Researcher: A glutamate at the very tip of an acidic tail marks this site, on a Bacillota protein with a ribosomal protein eL8/eL30/eS12/Gadd45 domain. The binder is a nanobody.

The target is: MRCTSGWRGRWRRMDKELSLLGLCRKAGKLQWGFDMCRESARAKKAALLVAAADVSEKTYKNLRYEADRAGIRAVRLSADMAELGRACGIRAGVASVEDPGFAKAILKERGDRDPGEKEE

The starting design is: QVQLQESGGGLVQAGDSLRLSCTTSGSTFGFYRIGWFRQAPGEEREFGASIGRRGRTNYADSVKGRFTISRDNAKNTVYLQMNSLKAEDTAVYYCAARLFWAPPTEGGYAYWGQGTQVTVSS

This is the structural model for those sequences.
């Protein structure tokens, strides 16, 4: 059971991530697929880019590049592509969260409550 | 996601004070760190001051002690109080917004106002 305490924490985080992304999509504030994420970031609509846990390092590096150019973050989710597809109805490994409130909530689940407040 | 409007610029004498305002539009003001940058003719834009959503401030050495940044969350407004103005403070002043989880660099400031001119004569 000790090995599963980390597993249980990851499961709880994954469930909350998926719930937030599902609500974000329902609110019309989610784009998905790399091209749509790039356009969302370049149009300054994106507040956070997210990648499924199992996307390639190359895909994640390219997503981080677009996030850096747009002045936002990219993060990996605990959920993989299959879990994201089942929960949110999307067929993609990356997504753009176009609402700061949802973005903050997702980052909070990752333990990133106030990233960036320390430095200028 | 956020629109910024500077106001309060103008022509003043050296030694005078001036207060700039940066008003944001939209419901998302609380997610942003707001910074003031300035650009003199023929020079690169430079950081002046910034303030986080909880009030933590940072200042460039060139303005520290003379400029004070403050934030009124109820009015979605950030102020830059500029005291003891010098000719070298002459510049276009821009407010800019950075999501507090964005990189802590000028590149992390994704949203910029149009700027307000401050001219300090001797």
């Amino acid at each position: 059971m000790r090995c599963t305490s980390g597993w249980r924490g990851r499961w709880r985080r994954m469930d909350k991530e998926l719930s937030l992304l599902g609500l974000c999509r329902k609110a019309g504030k989610l784009q998905w697929g790399f091209d749509m994420c790039r356009e969302s970031a370049r149009a300054k609509k994106a507040a956070l880019l997210v990648a499924a846990a199992d996307v390639s390092e190359k895909t994640y590096k390219n997503l981080r590049y677009e996030a850096d150019r747009a002045g936002i973050r990219a993060v990996r989710l605990s959920a993989d592509m299959a879990e994201l597809g089942r929960a949110c109805g999307i067929r993609a490994g990356v997504a753009s969260v176009e609402d700061p409130g949802f973005a903050k909530a997702i980052l909070k689940e990752r333990g990133d409550r106030d990233p960036g407040e320390k430095e200028e | 996601q956020v629109q910024l409007q500077e106001s309060g610029g103008g022509l003043v004498q050296a030694g005078d004070s001036l207060r700039l305002s940066c008003t944001t539009s939209g419901s998302t003001f609380g997610f942003y760190r707001i910074g003031w940058f300035r650009q003199a003719p023929g020079e690169e834009r430079e950081f002046g001051a910034s303030i986080g959503r909880r009030g933590r401030t940072n200042y460039a050495d060139s303005v520290k002690g003379r400029f004070t940044i403050s934030r009124d969350n109820a009015k979605n407004t950030v102020y830059l109080q500029m005291n003891s103005l010098k000719a070298e403070d002459t510049a276009v002043y821009y407010c800019a917004a950075r999501l507090f989880w964005a990189p802590p660099t000028e590149g992390g400031y994704a949203y910029w106002g149009q700027g307000t001119q401050v001219t300090v004569s001797s």

How do they meet?

Modeller: All structures and outcomes here are computed, not measured, and numbering is sequential along each chain rather than by an antibody scheme. The binder's R33, R53, R54 and R98 pair with D114, E117 and E120 in the target's tail. W101 of CDR3 lies against the target's R73 and the helix bearing P100, A103, K104 and L107.

Researcher: What does Y32→F/G107→F do, in CDR1 and CDR3?

Modeller: It is expected to help, and this candidate becomes the reference. G107 only grazes the target's G71, whereas F107 rests on its helical D68 and R69. F32 gives up a faint contact with target P100. The added ring plausibly buries more surface, but neither mutation is tested alone.

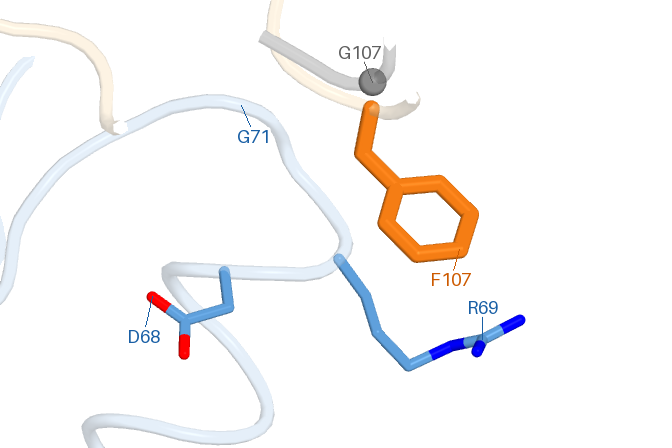
G107→F near target D68, R69 and G71, with the old side chain gray, the new one orange and target residues blue. These views use one predicted model apiece and draw its polar contacts as dashes; the text goes by what most predictions agree on, which may be fewer bonds.

Researcher: And T105→G/F107→G, both in CDR3?

Modeller: Predicted binding is far weaker, so both are dropped. In the reference, T105 brushes target D68 and F107 covers D68 and R69. The candidate has no reliable pose, but two glycines would remove that packing and may loosen the loop.

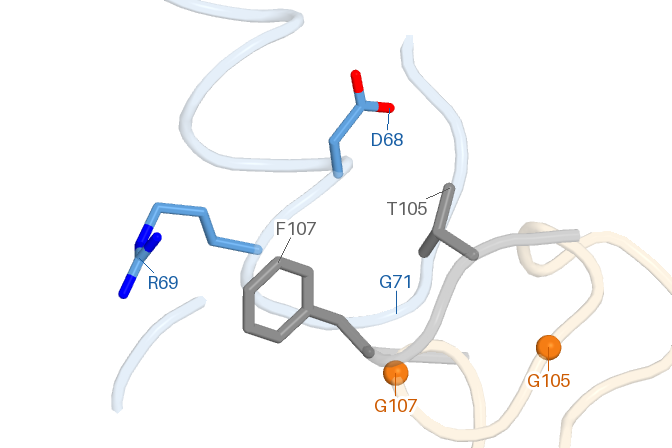
T105→G/F107→G laid onto the reference pose, with target D68, R69 and G71.

Researcher: How about A110→P, later in CDR3?

Modeller: That is computed to be favorable, and it joins the reference. Alanine barely reaches the target's K44 and A70, while proline sits against G71 and makes a backbone hydrogen bond to K44. Elsewhere, the binder's R98 gains a hydrogen bond to the backbone of target K118, though Y111 loses its own to target K44. Proline restricts the backbone, which may hold the loop in a suitable shape.

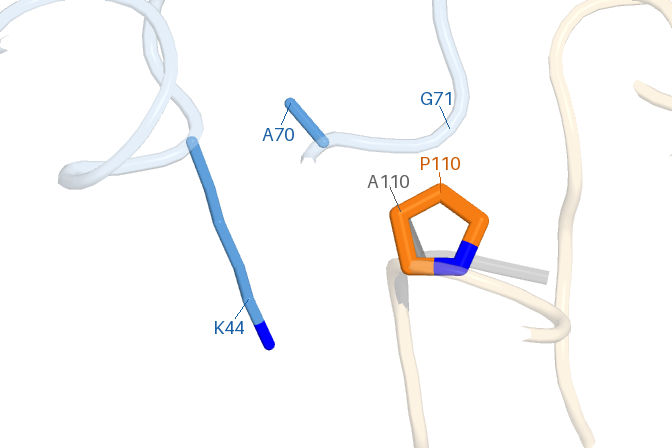
A110→P beside target K44, A70 and G71.

Researcher: What happens with G52→R in CDR2?

Modeller: It is expected to hurt and is not kept. Arginine presses on target E117, which glycine hardly touches, but the binder's R33 and R54 lose their salt bridges to target E117 and D114. A large side chain here seems to disturb its neighbors, even when its charge suits the tail.

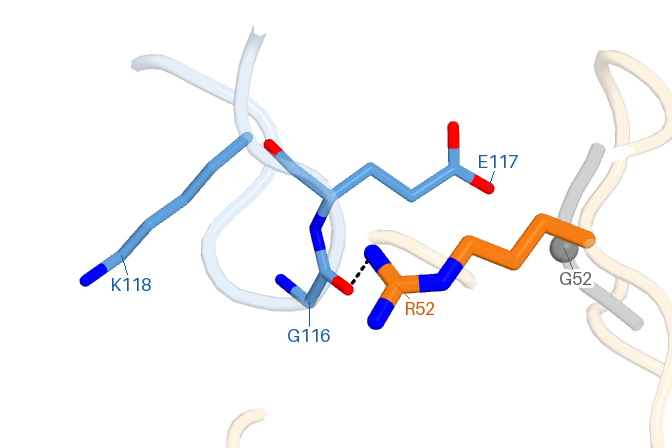
G52→R with target G116, E117 and K118.

Researcher: What about F100→L/Y111→G in CDR3?

Modeller: The pair is computed to be strongly unfavorable, and the reference stands. F100 lies against the target's K104, P115 and E117, and Y111 against its K44. The candidate cannot be placed with confidence. Losing broad aromatic surfaces is a likely cause, though either mutation could be responsible.

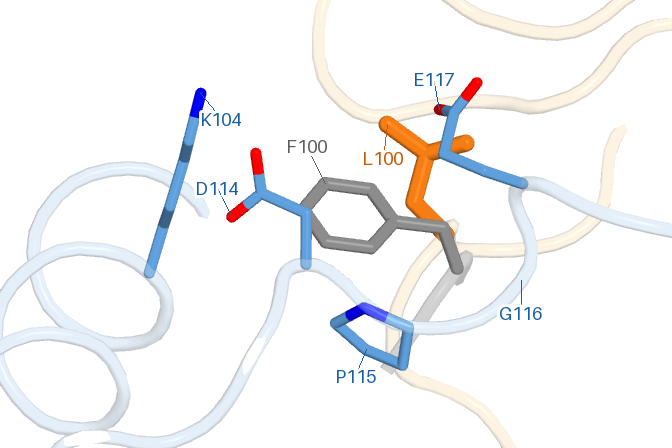
F100→L among target K104, D114, P115, G116 and E117.

Researcher: And P104→F/F107→P in the same loop?

Modeller: Predicted binding is much weaker, so neither carries forward. P104 skims the target's K118 and E119, while F107 now rests on its Y65, D68 and R69. No trustworthy pose emerges for the candidate. Moving a proline may reshape the loop, besides taking the ring off that helix.

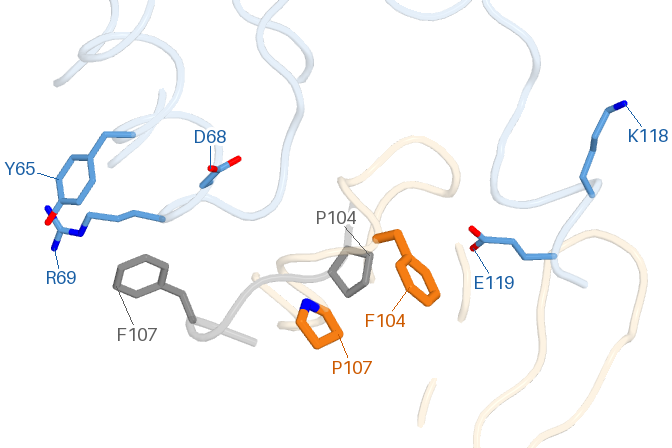
P104→F/F107→P with target Y65, D68, R69, K118 and E119.

Researcher: How does R54→N in CDR2 fare?

Modeller: It is expected to hurt badly, and arginine stays. R54 forms a salt bridge with target D114, whereas the shorter, neutral asparagine hydrogen-bonds to target E117. That glutamate also switches its salt bridge from the binder's R33 to R53. The rearrangement apparently cannot replace a positive charge reaching D114 from this position.

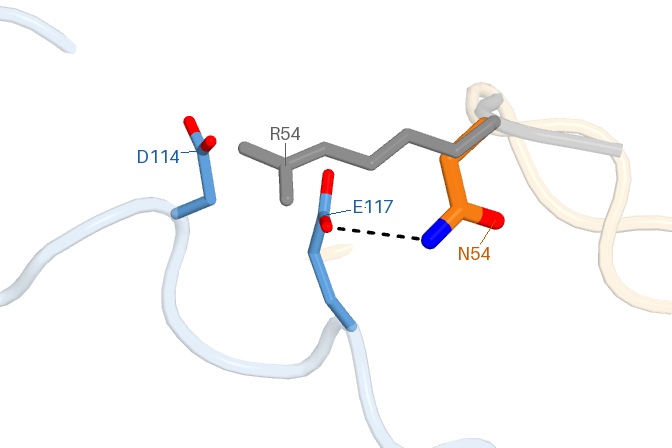
R54→N with target D114 and E117.

Researcher: What does P110→R do in CDR3?

Modeller: Predicted binding is weaker, so proline remains. Arginine keeps the backbone hydrogen bond to target K44, spreads over K44, A70, G71 and I72, and hydrogen-bonds to the target backbone at A46 and A70. However, the binder's R98 and T105 lose hydrogen bonds to target K118 and D68. Since proline also outperforms alanine, loop shape may matter more here than added local contact.

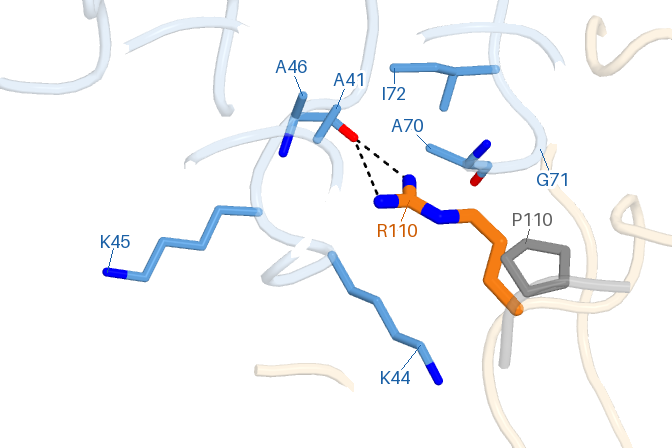
P110→R with target A41, K44, K45, A46, A70, G71 and I72.

Researcher: And next door, Y109→R?

Modeller: This mutation is computed to be highly unfavorable and is discarded. Tyrosine both leans on target E120 and hydrogen-bonds to it. Arginine could pair with a glutamate in principle, yet the candidate has no dependable pose. Opposite charge seems a poor substitute for the tyrosine's fit.

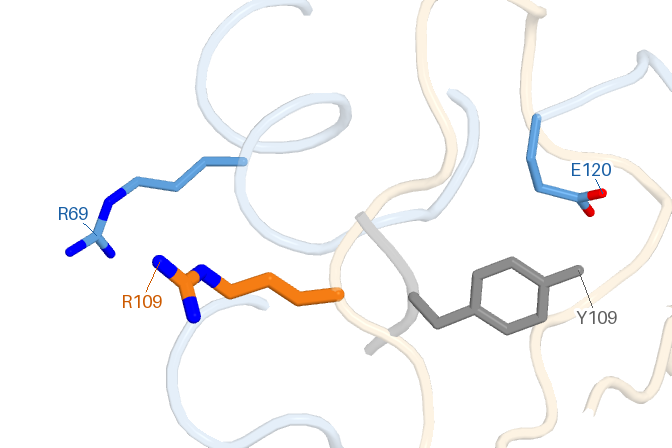
Y109→R laid onto the reference pose, with target R69 and E120.

Researcher: What about N58→Y/W101→I, in CDR2 and CDR3?

Modeller: Together they are expected to hurt greatly, leaving the reference unchanged. N58 only brushes target E120, but W101 hydrogen-bonds to the backbone of target A47 and nestles against R73, P100, A103, K104 and L107. The new contacts are too uncertain to describe. Isoleucine lacks both the broad ring and its NH donor, making it the likelier culprit, though its effect is not isolated.

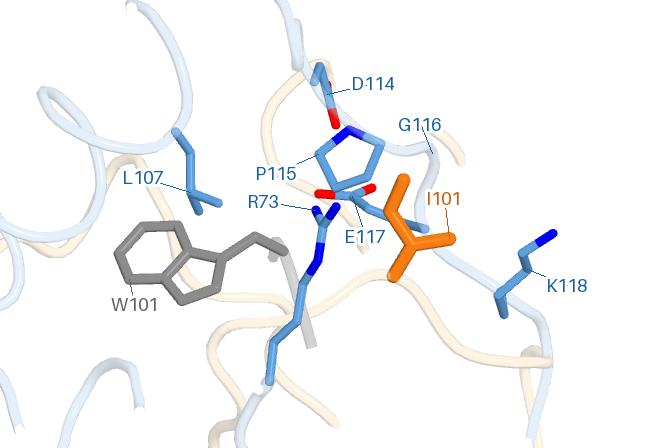
W101→I laid onto the reference pose, with target R73, L107 and D114 through K118.

Researcher: How does Y109→L compare with the reference?

Modeller: Its predicted binding is far weaker, and tyrosine is retained. The candidate settles into no convincing pose. Leucine is hydrophobic but offers neither a flat ring nor a hydroxyl to target E120. With the arginine result, that suggests a need for tyrosine's particular shape and bonding geometry.

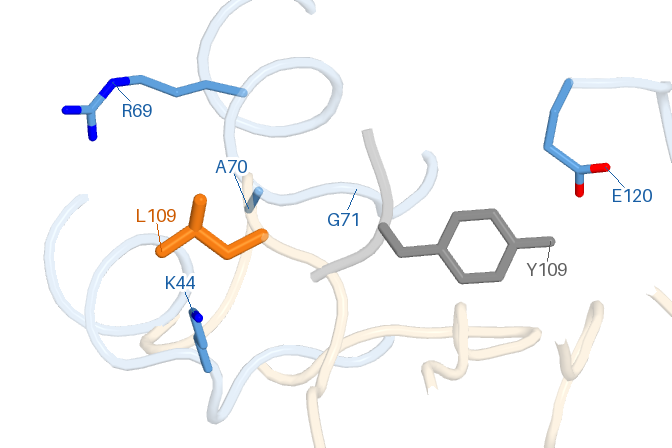
Y109→L laid onto the reference pose, with target K44, R69, A70, G71 and E120.

Researcher: And G30→Y/P104→R, in CDR1 and CDR3?

Modeller: The combination is computed to be unfavorable and is set aside. Y30 just reaches target K104, where glycine has no lasting contact. The binder's R104 replaces proline's light touch on the tail with a salt bridge to target E120. Meanwhile, the binder's R53 and R98 lose hydrogen bonds to target E117 and K118, so the new contacts may come at the expense of the existing network.

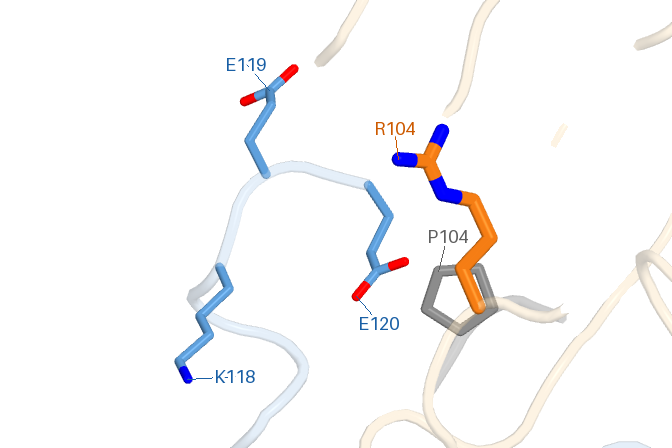
P104→R beside target K118, E119 and E120.

Researcher: What follows from F31→Y/G52→I, in CDR1 and CDR2?

Modeller: Weaker predicted binding, so the reference holds. Either ring at position 31 covers the target's P100, G101 and K104. Isoleucine moves against target E117, and the binder's R33 and R54 lose the same salt bridges as with G52→R. That points to bulk at position 52, without clearing Y31.

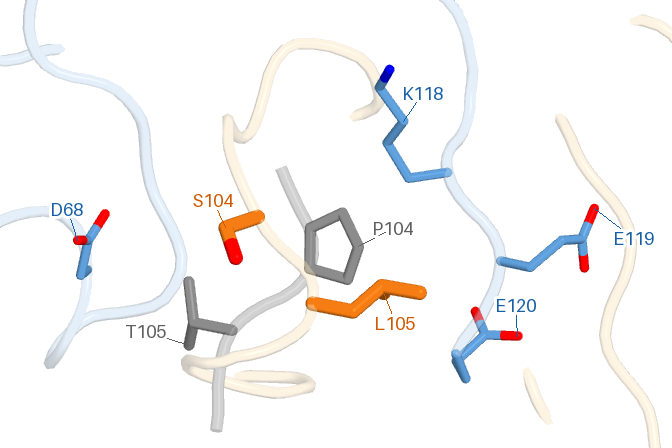
P104→S/T105→L laid onto the reference pose, with target D68, K118, E119 and E120.

Researcher: That pair aside, what does P104→S/T105→L do in CDR3?

Modeller: It is expected to hurt severely and is not adopted. In the reference, T105 touches target D68 and hydrogen-bonds to its backbone, and P104 skims target K118 and E119. The candidate's placement is uncertain. Leucine lacks threonine's hydroxyl and serine relaxes proline's constraint, and either could matter.

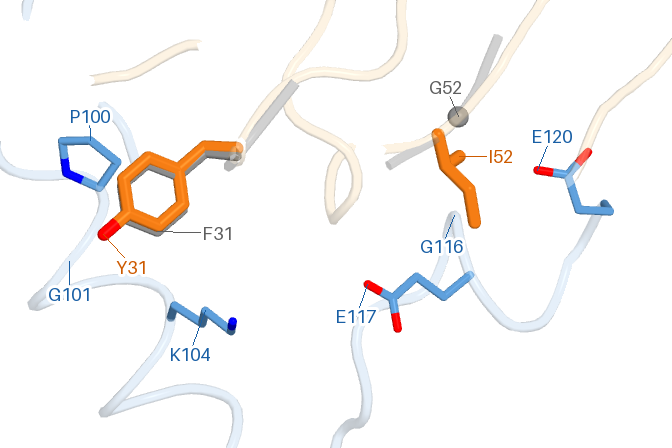
F31→Y/G52→I with target P100, G101, K104, G116, E117 and E120.

Researcher: How about L99→V in CDR3?

Modeller: Predicted binding is much weaker, and leucine stays. Leucine contacts target A47, while the shorter, beta-branched valine contacts I72 instead, and the binder's W101 loses its contact with target K104. These modest shifts do not fully explain so large an effect.

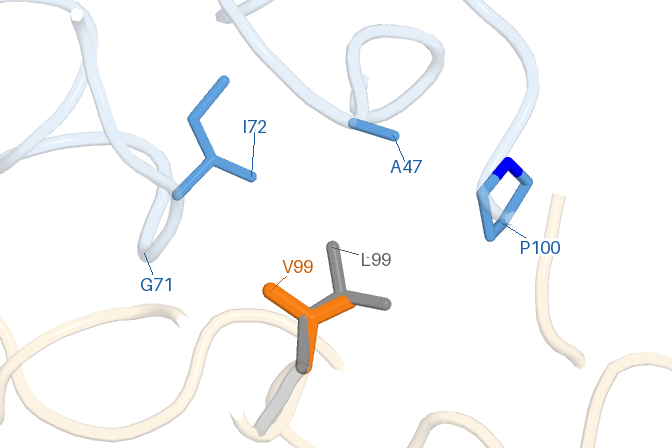
L99→V with target A47, G71, I72 and P100.

Researcher: And Y109→F/P110→A, also in CDR3?

Modeller: That candidate is computed to be unfavorable and is not kept. Lacking the hydroxyl, F109 loses the hydrogen bond to target E120 and scarcely touches it. A110 loses the backbone hydrogen bond to target K44, and the binder's R98 loses its salt bridge to E120. Both mutations remove contacts, so their shares cannot be separated.

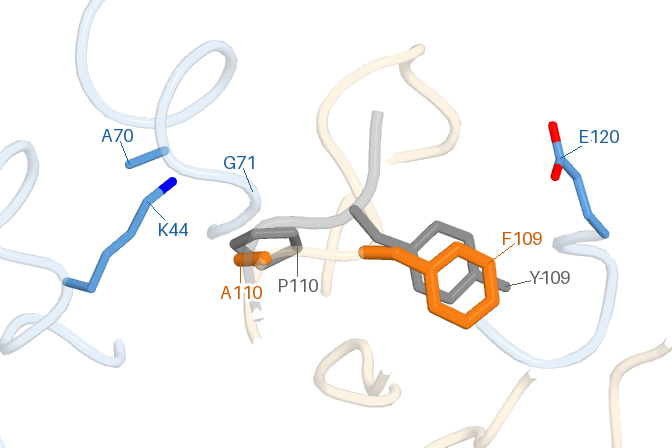
Y109→F/P110→A with target K44, A70, G71 and E120.

Researcher: Which design comes out best overall?

Modeller: The one carrying Y32→F/G107→F/A110→P. Its predicted binding is far stronger than the starting design's, with moderate confidence in the modelled interface.

Its sequence is: QVQLQESGGGLVQAGDSLRLSCTTSGSTFGFFRIGWFRQAPGEEREFGASIGRRGRTNYADSVKGRFTISRDNAKNTVYLQMNSLKAEDTAVYYCAARLFWAPPTEFGYPYWGQGTQVTVSS

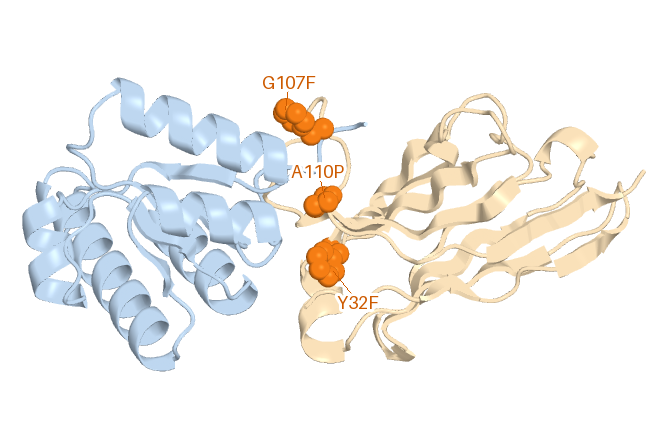
The whole final complex, with the target pale blue, the binder pale orange and side chains that differ from the start as orange spheres.

Researcher: What does this target want from a binder?

Modeller: Along the target's acidic tail, the predictions favor binder arginines at 33, 53, 54 and 98, and tyrosine at 109 to meet E120. Of those arginines, only R54 is tested directly. Against the target's folded body, they favor aromatic side chains at binder positions 31, 100, 107 and 111, tryptophan at 101, leucine at 99 and threonine's hydroxyl at 105, though most of that rests on contacts and paired mutations. Proline suits 110, and glycine suits 52.

They disfavor bulk at 52, losing the charge at 54, shortening 99 and stripping rings from CDR3. Extra arginines fare poorly wherever they are tried, despite the acidic tail, so a new contact is best judged alongside the ones it displaces.